Engineer: Which surface does this 88-residue minibinder cover on its target, an SH3 domain-containing protein from Streptomyces?

Target sequence: MNRVVRLFTAGAALALAAAVQMAPTATAAETAACGVSAPDRDTRSYGQYFTQDVYLRNGPGWECDIIGQATTANNVDYHCTTGGFTYLRTASTKYGWVYNGYLVNGGTNVQC

Starting binder: QSPKVQKRTVKLLRKVEKGTITKEEADELLQLVEKYAKHDKIFFDSLSAVLADIFPEEVEAFKKKGKSVKDRKGMLEFIKIIIKKALS

Predicted complex (target, then binder):
């Protein structure tokens, strides 16, 4: 079986494959596109927070642009997660993706 | 600015991971880390998480030696180690 799982230039590099398509497993990983927002699927209201000051990014990955920042004083409404990042809104109406390791409870478990 | 520098730093760290970084690029990476991680806490903390995410086995080995990428000396030492491996 070779569920390629994804998909391009696969032959070569290993595509870092082991990592490219899929962090959990080999497919081009659940690669996230940058420049994206996500729906508010987590039905909890505000009440969450960052465990440290953070960059807000325009997509769920370290390579995505940093579009702002927020502090531990912000009240946070989680929307959904993918790629190890949670899309969220602050009470000060900033939106962005933040690494789950910086979020109380590890972010949301509601998938985008 | 720090956000653009962080993006460049991530790109250079990916080149270290792939083994495609040049000596000149490695020097740039060290200079950026030394310059920005000292005075910008969010930059520093983000970089620490990037290292743990991109190099999880290497960070774990470093931690077993009683060292950490969550302090500035440790972070710089770790980056020098992974550069040396990539250039050798």
């Amino acid at each position: 079986m070779n569920r390629v799982v994804r998909l391009f230039t696969a032959g070569a590099a290993l595509a870092l494959a082991a990592a490219v398509q899929m962090a959990p497993t080999a497919t081009a990983a659940e690669t996230a596109a940058c420049g994206v927002s996500a729906p508010d699927r987590d039905t909890r209201s505000y009440g969450q927070y960052f465990t440290q000051d953070v960059y807000l990014r325009n997509g769920p990955g370290w390579e995505c642009d940093i579009i702002g920042q927020a502090t531990t004083a912000n009240n946070v409404d989680y929307h959904c997660t993918t790629g190890g990042f949670t899309y969220l809104r602050t009470a000060s109406t900033k939106y962005g993706w933040v690494y789950n390791g910086y979020l109380v409870n590890g972010g949301t478990n509601v998938q985008c | 600015q720090s956000p653009k520098v962080q993006k460049r730093t991530v790109k250079l760290l990916r080149k270290v991971e792939k083994g495609t970084i040049t000596k000149e690029e490695a020097d740039e990476l060290l200079q950026l880390v030394e310059k920005y991680a000292k005075h910008d806490k969010i930059f520093f903390d983000s970089l620490s998480a990037v290292l743990a995410d991109i190099f999880p086995e290497e960070v774990e080995a470093f931690k077993k030696k009683g060292k950490s990428v969550k302090d500035r000396k440790g972070m710089l030492e770790f980056i020098k180690i992974i550069i040396k491996k990539a250039l050798s």

Analyst: It covers an aromatic patch formed by the target's Tyr55, Trp62, Tyr99 and Tyr102, alongside Ile66 and the acidic Glu63 and Asp65. The binder's first and third helices make the contacts. All structures and outcomes here are computed predictions, not measurements.

Engineer: True or false: mutating the binder's Pro3 to Glu and Asp45 to Glu leaves predicted binding about equal?

Analyst: False; it is worse, so the starting design stays. Pro3 rests against target Ile66, while Asp45 meets target Gln52 and Tyr102. The variant cannot be placed reliably, and neither mutation can be blamed alone.

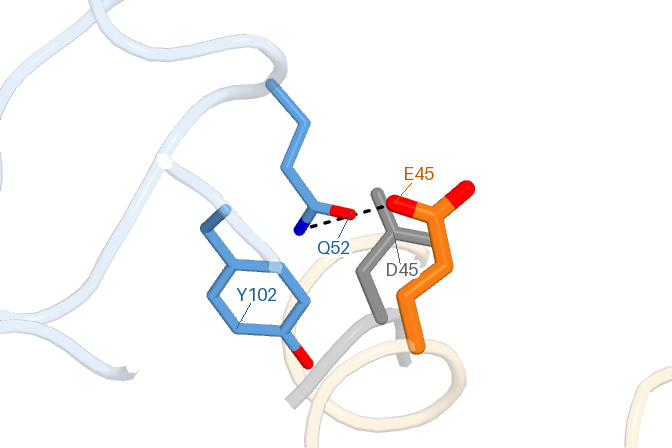
Asp45 to Glu, with the old side chain gray, the new one orange, and target Gln52 and Tyr102 blue. Throughout, dashed lines are the polar contacts of just the one model drawn; the text follows the consensus of the predictions, so the two can differ.

Engineer: Is complex formation favoured or disfavoured by Phe43 to Ser?

Analyst: Strongly disfavoured in the prediction, with no dependable placement. Phe43 only grazes target Tyr55, so its contacts explain little. Its ring may instead support the binder's own fold.

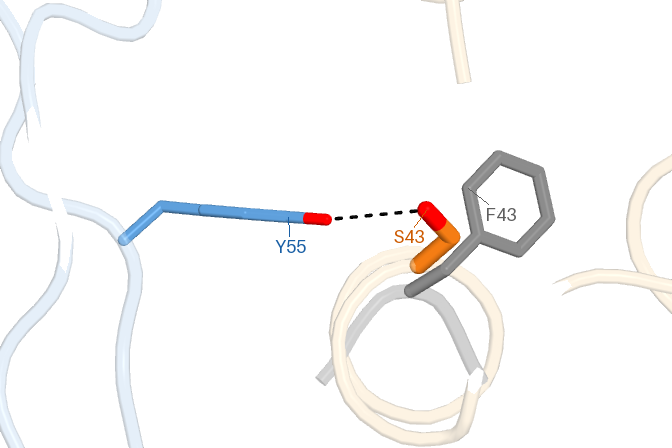
Phe43 to Ser, beside target Tyr55.

Engineer: Any binding benefit from Gln6 to Asp?

Analyst: None; it's a large predicted liability. Gln6, in the first helix, lies against target Tyr55 and Ile66. The variant's position is uncertain, perhaps because a short, charged side chain suits those largely nonpolar neighbours poorly.

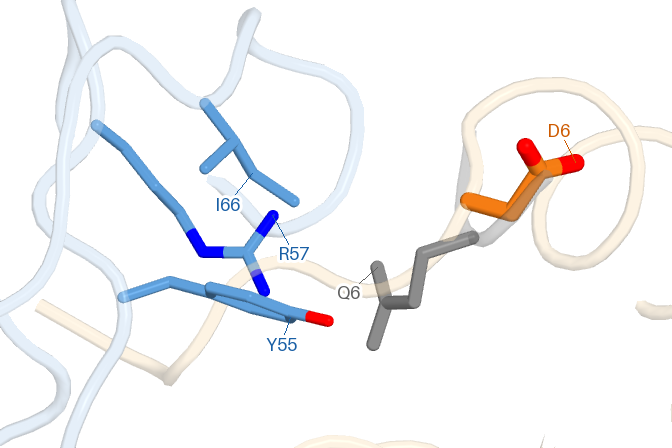
Gln6 to Asp, overlaid on the earlier pose, with target Tyr55, Arg57 and Ile66.

Engineer: After Gln6 to Met, how well does it bind?

Analyst: Better than before, by prediction, making this the running best. Met6 keeps the same target partners, Tyr55 and Ile66, and its flexible, nonpolar chain probably fits them better than an amide does.

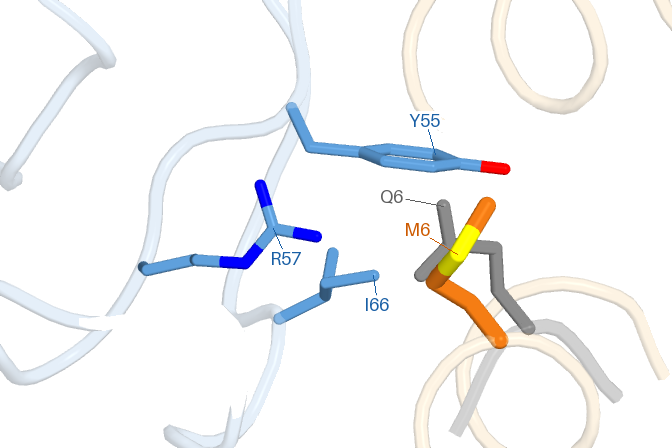
Gln6 to Met, with target Tyr55, Arg57 and Ile66.

Engineer: Does combining Lys7 to Phe, Asp40 to His and Asp45 to Gly sacrifice binding strength?

Analyst: Yes, predicted strength falls sharply, and no trustworthy complex emerges. Phenylalanine cannot keep Lys7's salt bridge to target Asp65. Asp40, in a loop, skims target Tyr55, and Asp45 has a backbone hydrogen bond with target Tyr102. Lost charge pairing or a helix loosened by glycine could contribute.

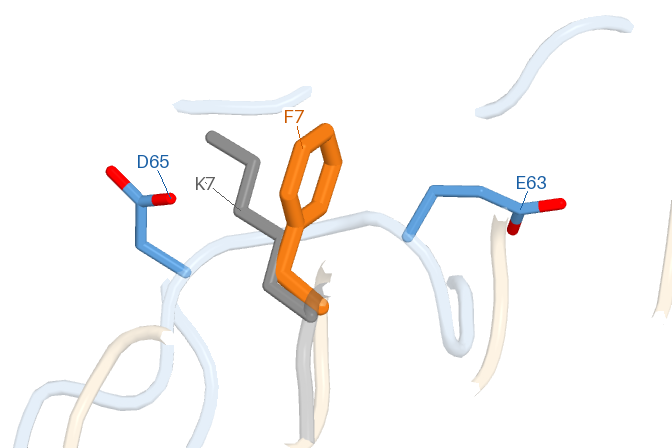
Lys7 to Phe, overlaid on the earlier pose, with target Glu63 and Asp65.

Engineer: True or false: a variant with Glu17 to Gln, Asp45 to Leu and Val50 to Pro binds about as well as the running best?

Analyst: False; it is predicted to bind far better, and all three carry forward. Position 45 trades its backbone hydrogen bond with target Tyr102 for one with Gln52, which the leucine also leans against. Pro50 touches target Trp62 as valine does, and position 17 has no stable partner either way. The binder shifts, and its Ser2 hydrogen-bonds to target Tyr55. No single mutation can take the credit.

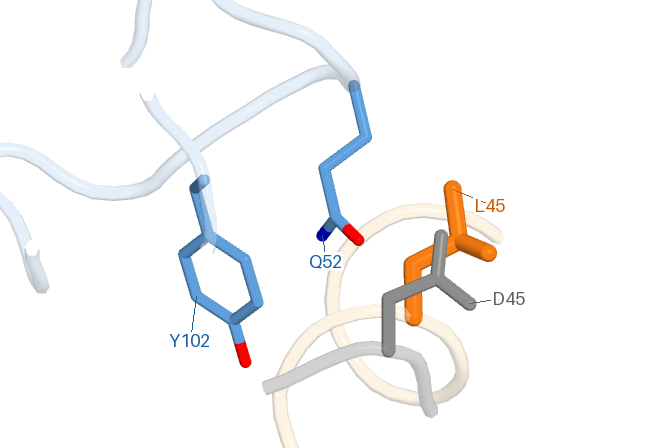
Asp45 to Leu, with target Gln52 and Tyr102.

Engineer: Do Met6 to Leu and Arg14 to Val favour or disfavour the complex?

Analyst: They heavily disfavour the modelled complex, leaving its arrangement unresolved. Valine cannot reproduce Arg14's salt bridge to target Glu63, and branched leucine may fit target Tyr55 and Ile66 less well than methionine.

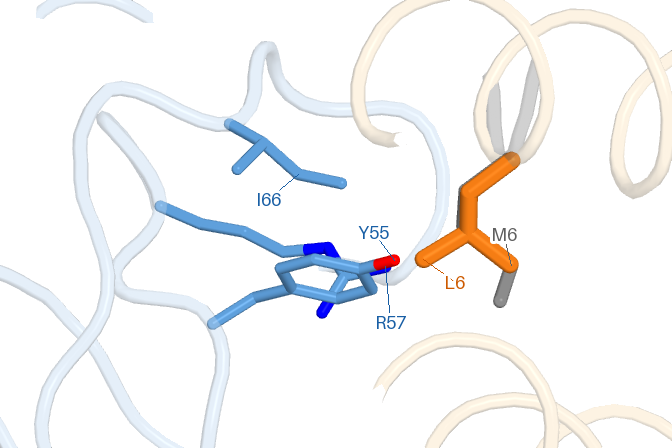
Met6 to Leu, overlaid on the earlier pose, with target Tyr55, Arg57 and Ile66.

Engineer: Any benefit from Leu45 to Tyr, Pro50 to Gly and Asp53 to Ala?

Analyst: None; predicted binding is far worse, without a reliable placement. Leu45 contacts target Gln52, while the binder's Pro50 and Asp53 both meet target Trp62, Asp53 with a hydrogen bond. Shrinking both plausibly weakens the hold on that ring, though the bulky tyrosine could also interfere.

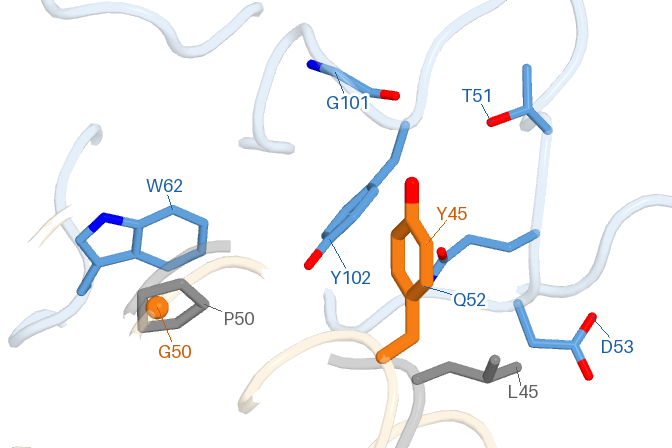
Leu45 to Tyr and Pro50 to Gly, overlaid on the earlier pose, near target Gln52, Trp62 and Tyr102.

Engineer: How is binding after Arg14 to Ser, Ile42 to Leu and Ser46 to Pro?

Analyst: It is expected to be much weaker, and the geometry is uncertain. Arg14's charge, paired with target Glu63, is gone. Ile42 nestles against target Asp53, Val54, Tyr55 and Gln69, where shape may matter. Ser46 meets target Tyr55 and Tyr102, and proline there could distort the third helix.

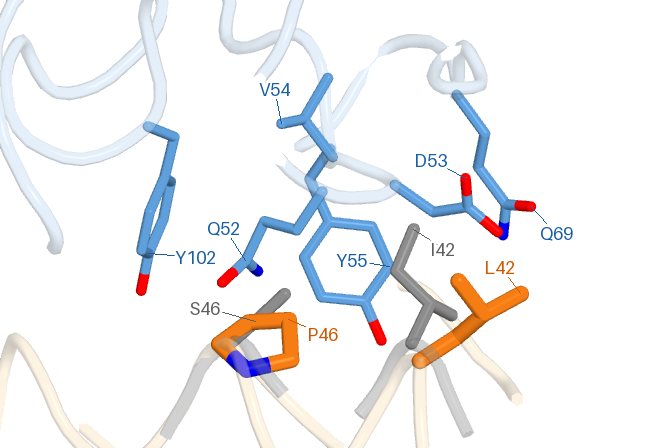
Ile42 to Leu and Ser46 to Pro, overlaid on the earlier pose, near target Val54, Tyr55, Gln69 and Tyr102.

Engineer: Do Met6 to Leu, Leu45 to Asp and Ser46 to Asp sacrifice strength?

Analyst: Yes, a great deal of predicted strength. Leu6 retains target Tyr55 and Ile66, Asp45 hydrogen-bonds to target Gln52 and Tyr102, and Asp46 gains a salt bridge to target Arg57. But the binder's Ser2, Ile42 and Asp53 lose interactions with target Tyr55, Gln69 and Trp62, respectively. Those losses may outweigh the new polar bonds.

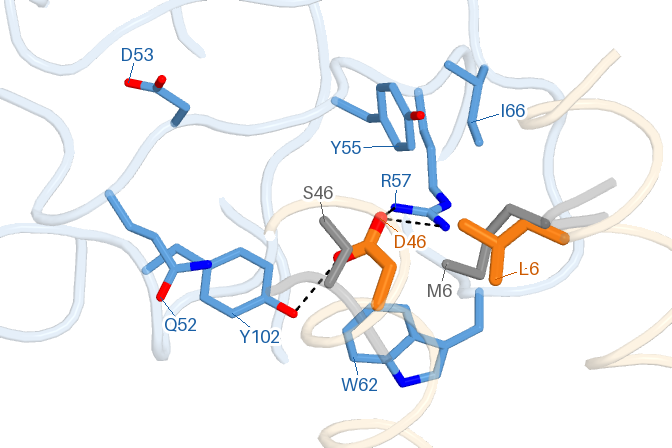
Ser46 to Asp and Met6 to Leu, near target Tyr55, Arg57, Ile66 and Tyr102.

Engineer: True or false: the Ala49 to Gly variant and the running best bind about equally?

Analyst: False; it binds better in the prediction and becomes the running best. Alanine's contacts with target Trp62, Tyr99 and Tyr102 give way to a backbone hydrogen bond with Tyr102. The binder's Leu45 and Ser48 also gain bonds to Tyr102, while Ser2 loses its bond to Tyr55. Removing the methyl may let the helix approach more closely.

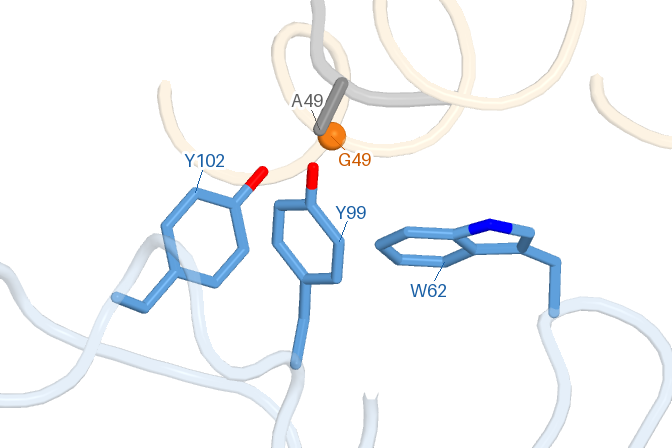
Ala49 to Gly, with target Trp62, Tyr99 and Tyr102.

Engineer: Is complex formation favoured or disfavoured by Arg14 to Phe?

Analyst: Neither, as modelled, so Arg14 stays. Contacts with target Ala28 and Trp62 replace the Glu63 salt bridge, and binder Ser2 regains Tyr55. Binder Val10 loses Glu63, and Leu45 and Ser48 lose their Tyr102 bonds. Gains and losses appear to cancel.

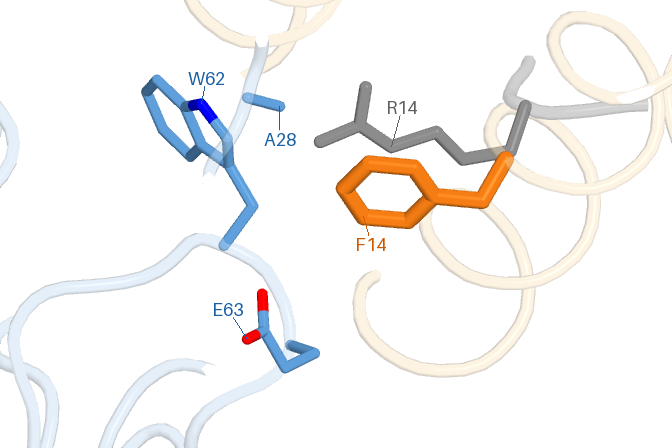
Arg14 to Phe, with target Ala28, Trp62 and Glu63.

Engineer: Any benefit from Ser46 to Asp with Ser88 to Gln?

Analyst: Yes, a predicted benefit, and both are kept. Asp46 preserves serine's contacts with target Tyr55 and Tyr102 and adds a salt bridge to Arg57. The binder shifts, losing Ser48's bond to Tyr102. Position 88 makes no lasting target contact, so the charge pair is the likelier cause, though it isn't isolated.

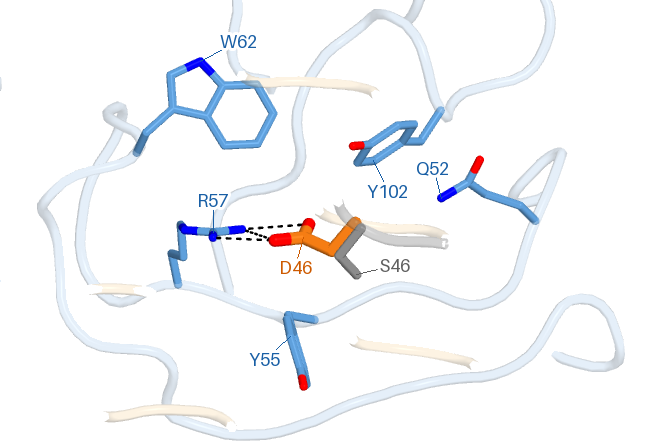
Ser46 to Asp, with the old binder overlaid on the new pose, near target Tyr55, Arg57 and Tyr102.

Engineer: After Gln17 to Glu and Leu45 to Asn, how well does it bind?

Analyst: Less well, by prediction. The binder moves, and position 45 keeps target Gln52 but loses its backbone bond with Tyr102. That may explain it, although position 17's added charge could matter even without a steady partner.

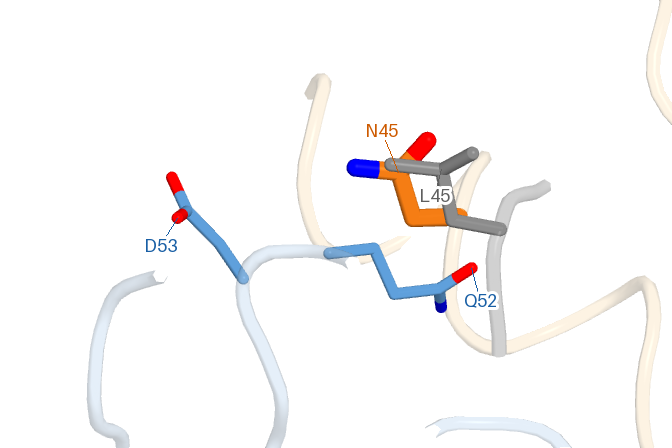
Leu45 to Asn, with target Gln52 and Asp53.

Engineer: Does Ile54 to Tyr sacrifice binding strength?

Analyst: No, predicted strength is roughly preserved, and the running best stands. Ile54 has no consistent target contact, whereas tyrosine reaches target Trp62 in a shifted pose. The extra contact brings no evident gain.

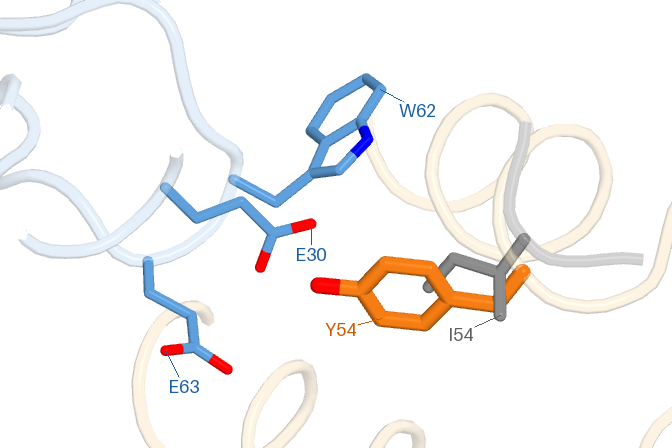
Ile54 to Tyr, with target Glu30, Trp62 and Glu63.

Engineer: True or false: Glu58 to Val leaves binding about equal?

Analyst: True, as computed, so Glu58 stays. The pose shifts, but neither side chain at this fourth-helix position steadily engages the target.

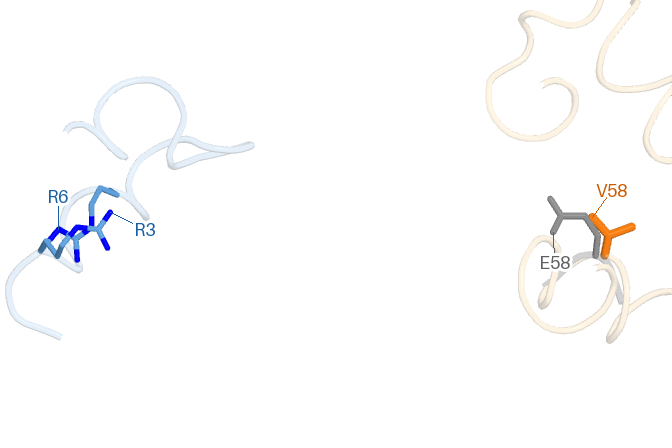
Glu58 to Val, with target Arg3 and Arg6.

Engineer: Which design is best overall?

Analyst: The one carrying Gln6 to Met, Glu17 to Gln, Asp45 to Leu, Ser46 to Asp, Ala49 to Gly, Val50 to Pro and Ser88 to Gln. It is predicted to bind far better than the start, with a confidently modelled interface.

Final binder: QSPKVMKRTVKLLRKVQKGTITKEEADELLQLVEKYAKHDKIFFLDLSGPLADIFPEEVEAFKKKGKSVKDRKGMLEFIKIIIKKALQ

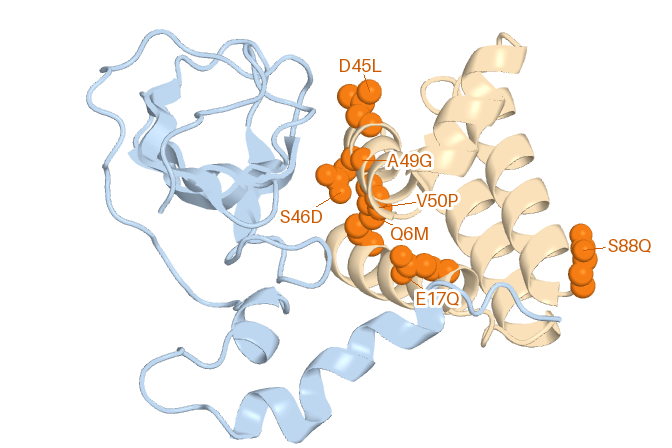
The final complex, with the target pale blue, the binder pale orange and side chains that differ from the start as orange spheres.

Engineer: What does this target want from a binder?

Analyst: On the first helix, the predictions favour flexible, nonpolar Met6 against target Tyr55 and Ile66, with Lys7 and Arg14 opposite target Asp65 and Glu63. Phenylalanine serves about equally at 14.

On the third helix, they favour hydrophobic Ile42 by target Tyr55, Leu45 by target Gln52, acidic Asp46 facing target Arg57, tiny Gly49 beside target Tyr102, and Pro50 and Asp53 on target Trp62. Several of these preferences rest on combined mutations.

They argue against aspartate at 6 and serine at 43 and, less directly, against small residues at 14, proline at 46, adjacent aspartates at 45 and 46, or trimming the side chains that meet Trp62 from 50 and 53. A new contact seems to help only when it costs little elsewhere in the interface.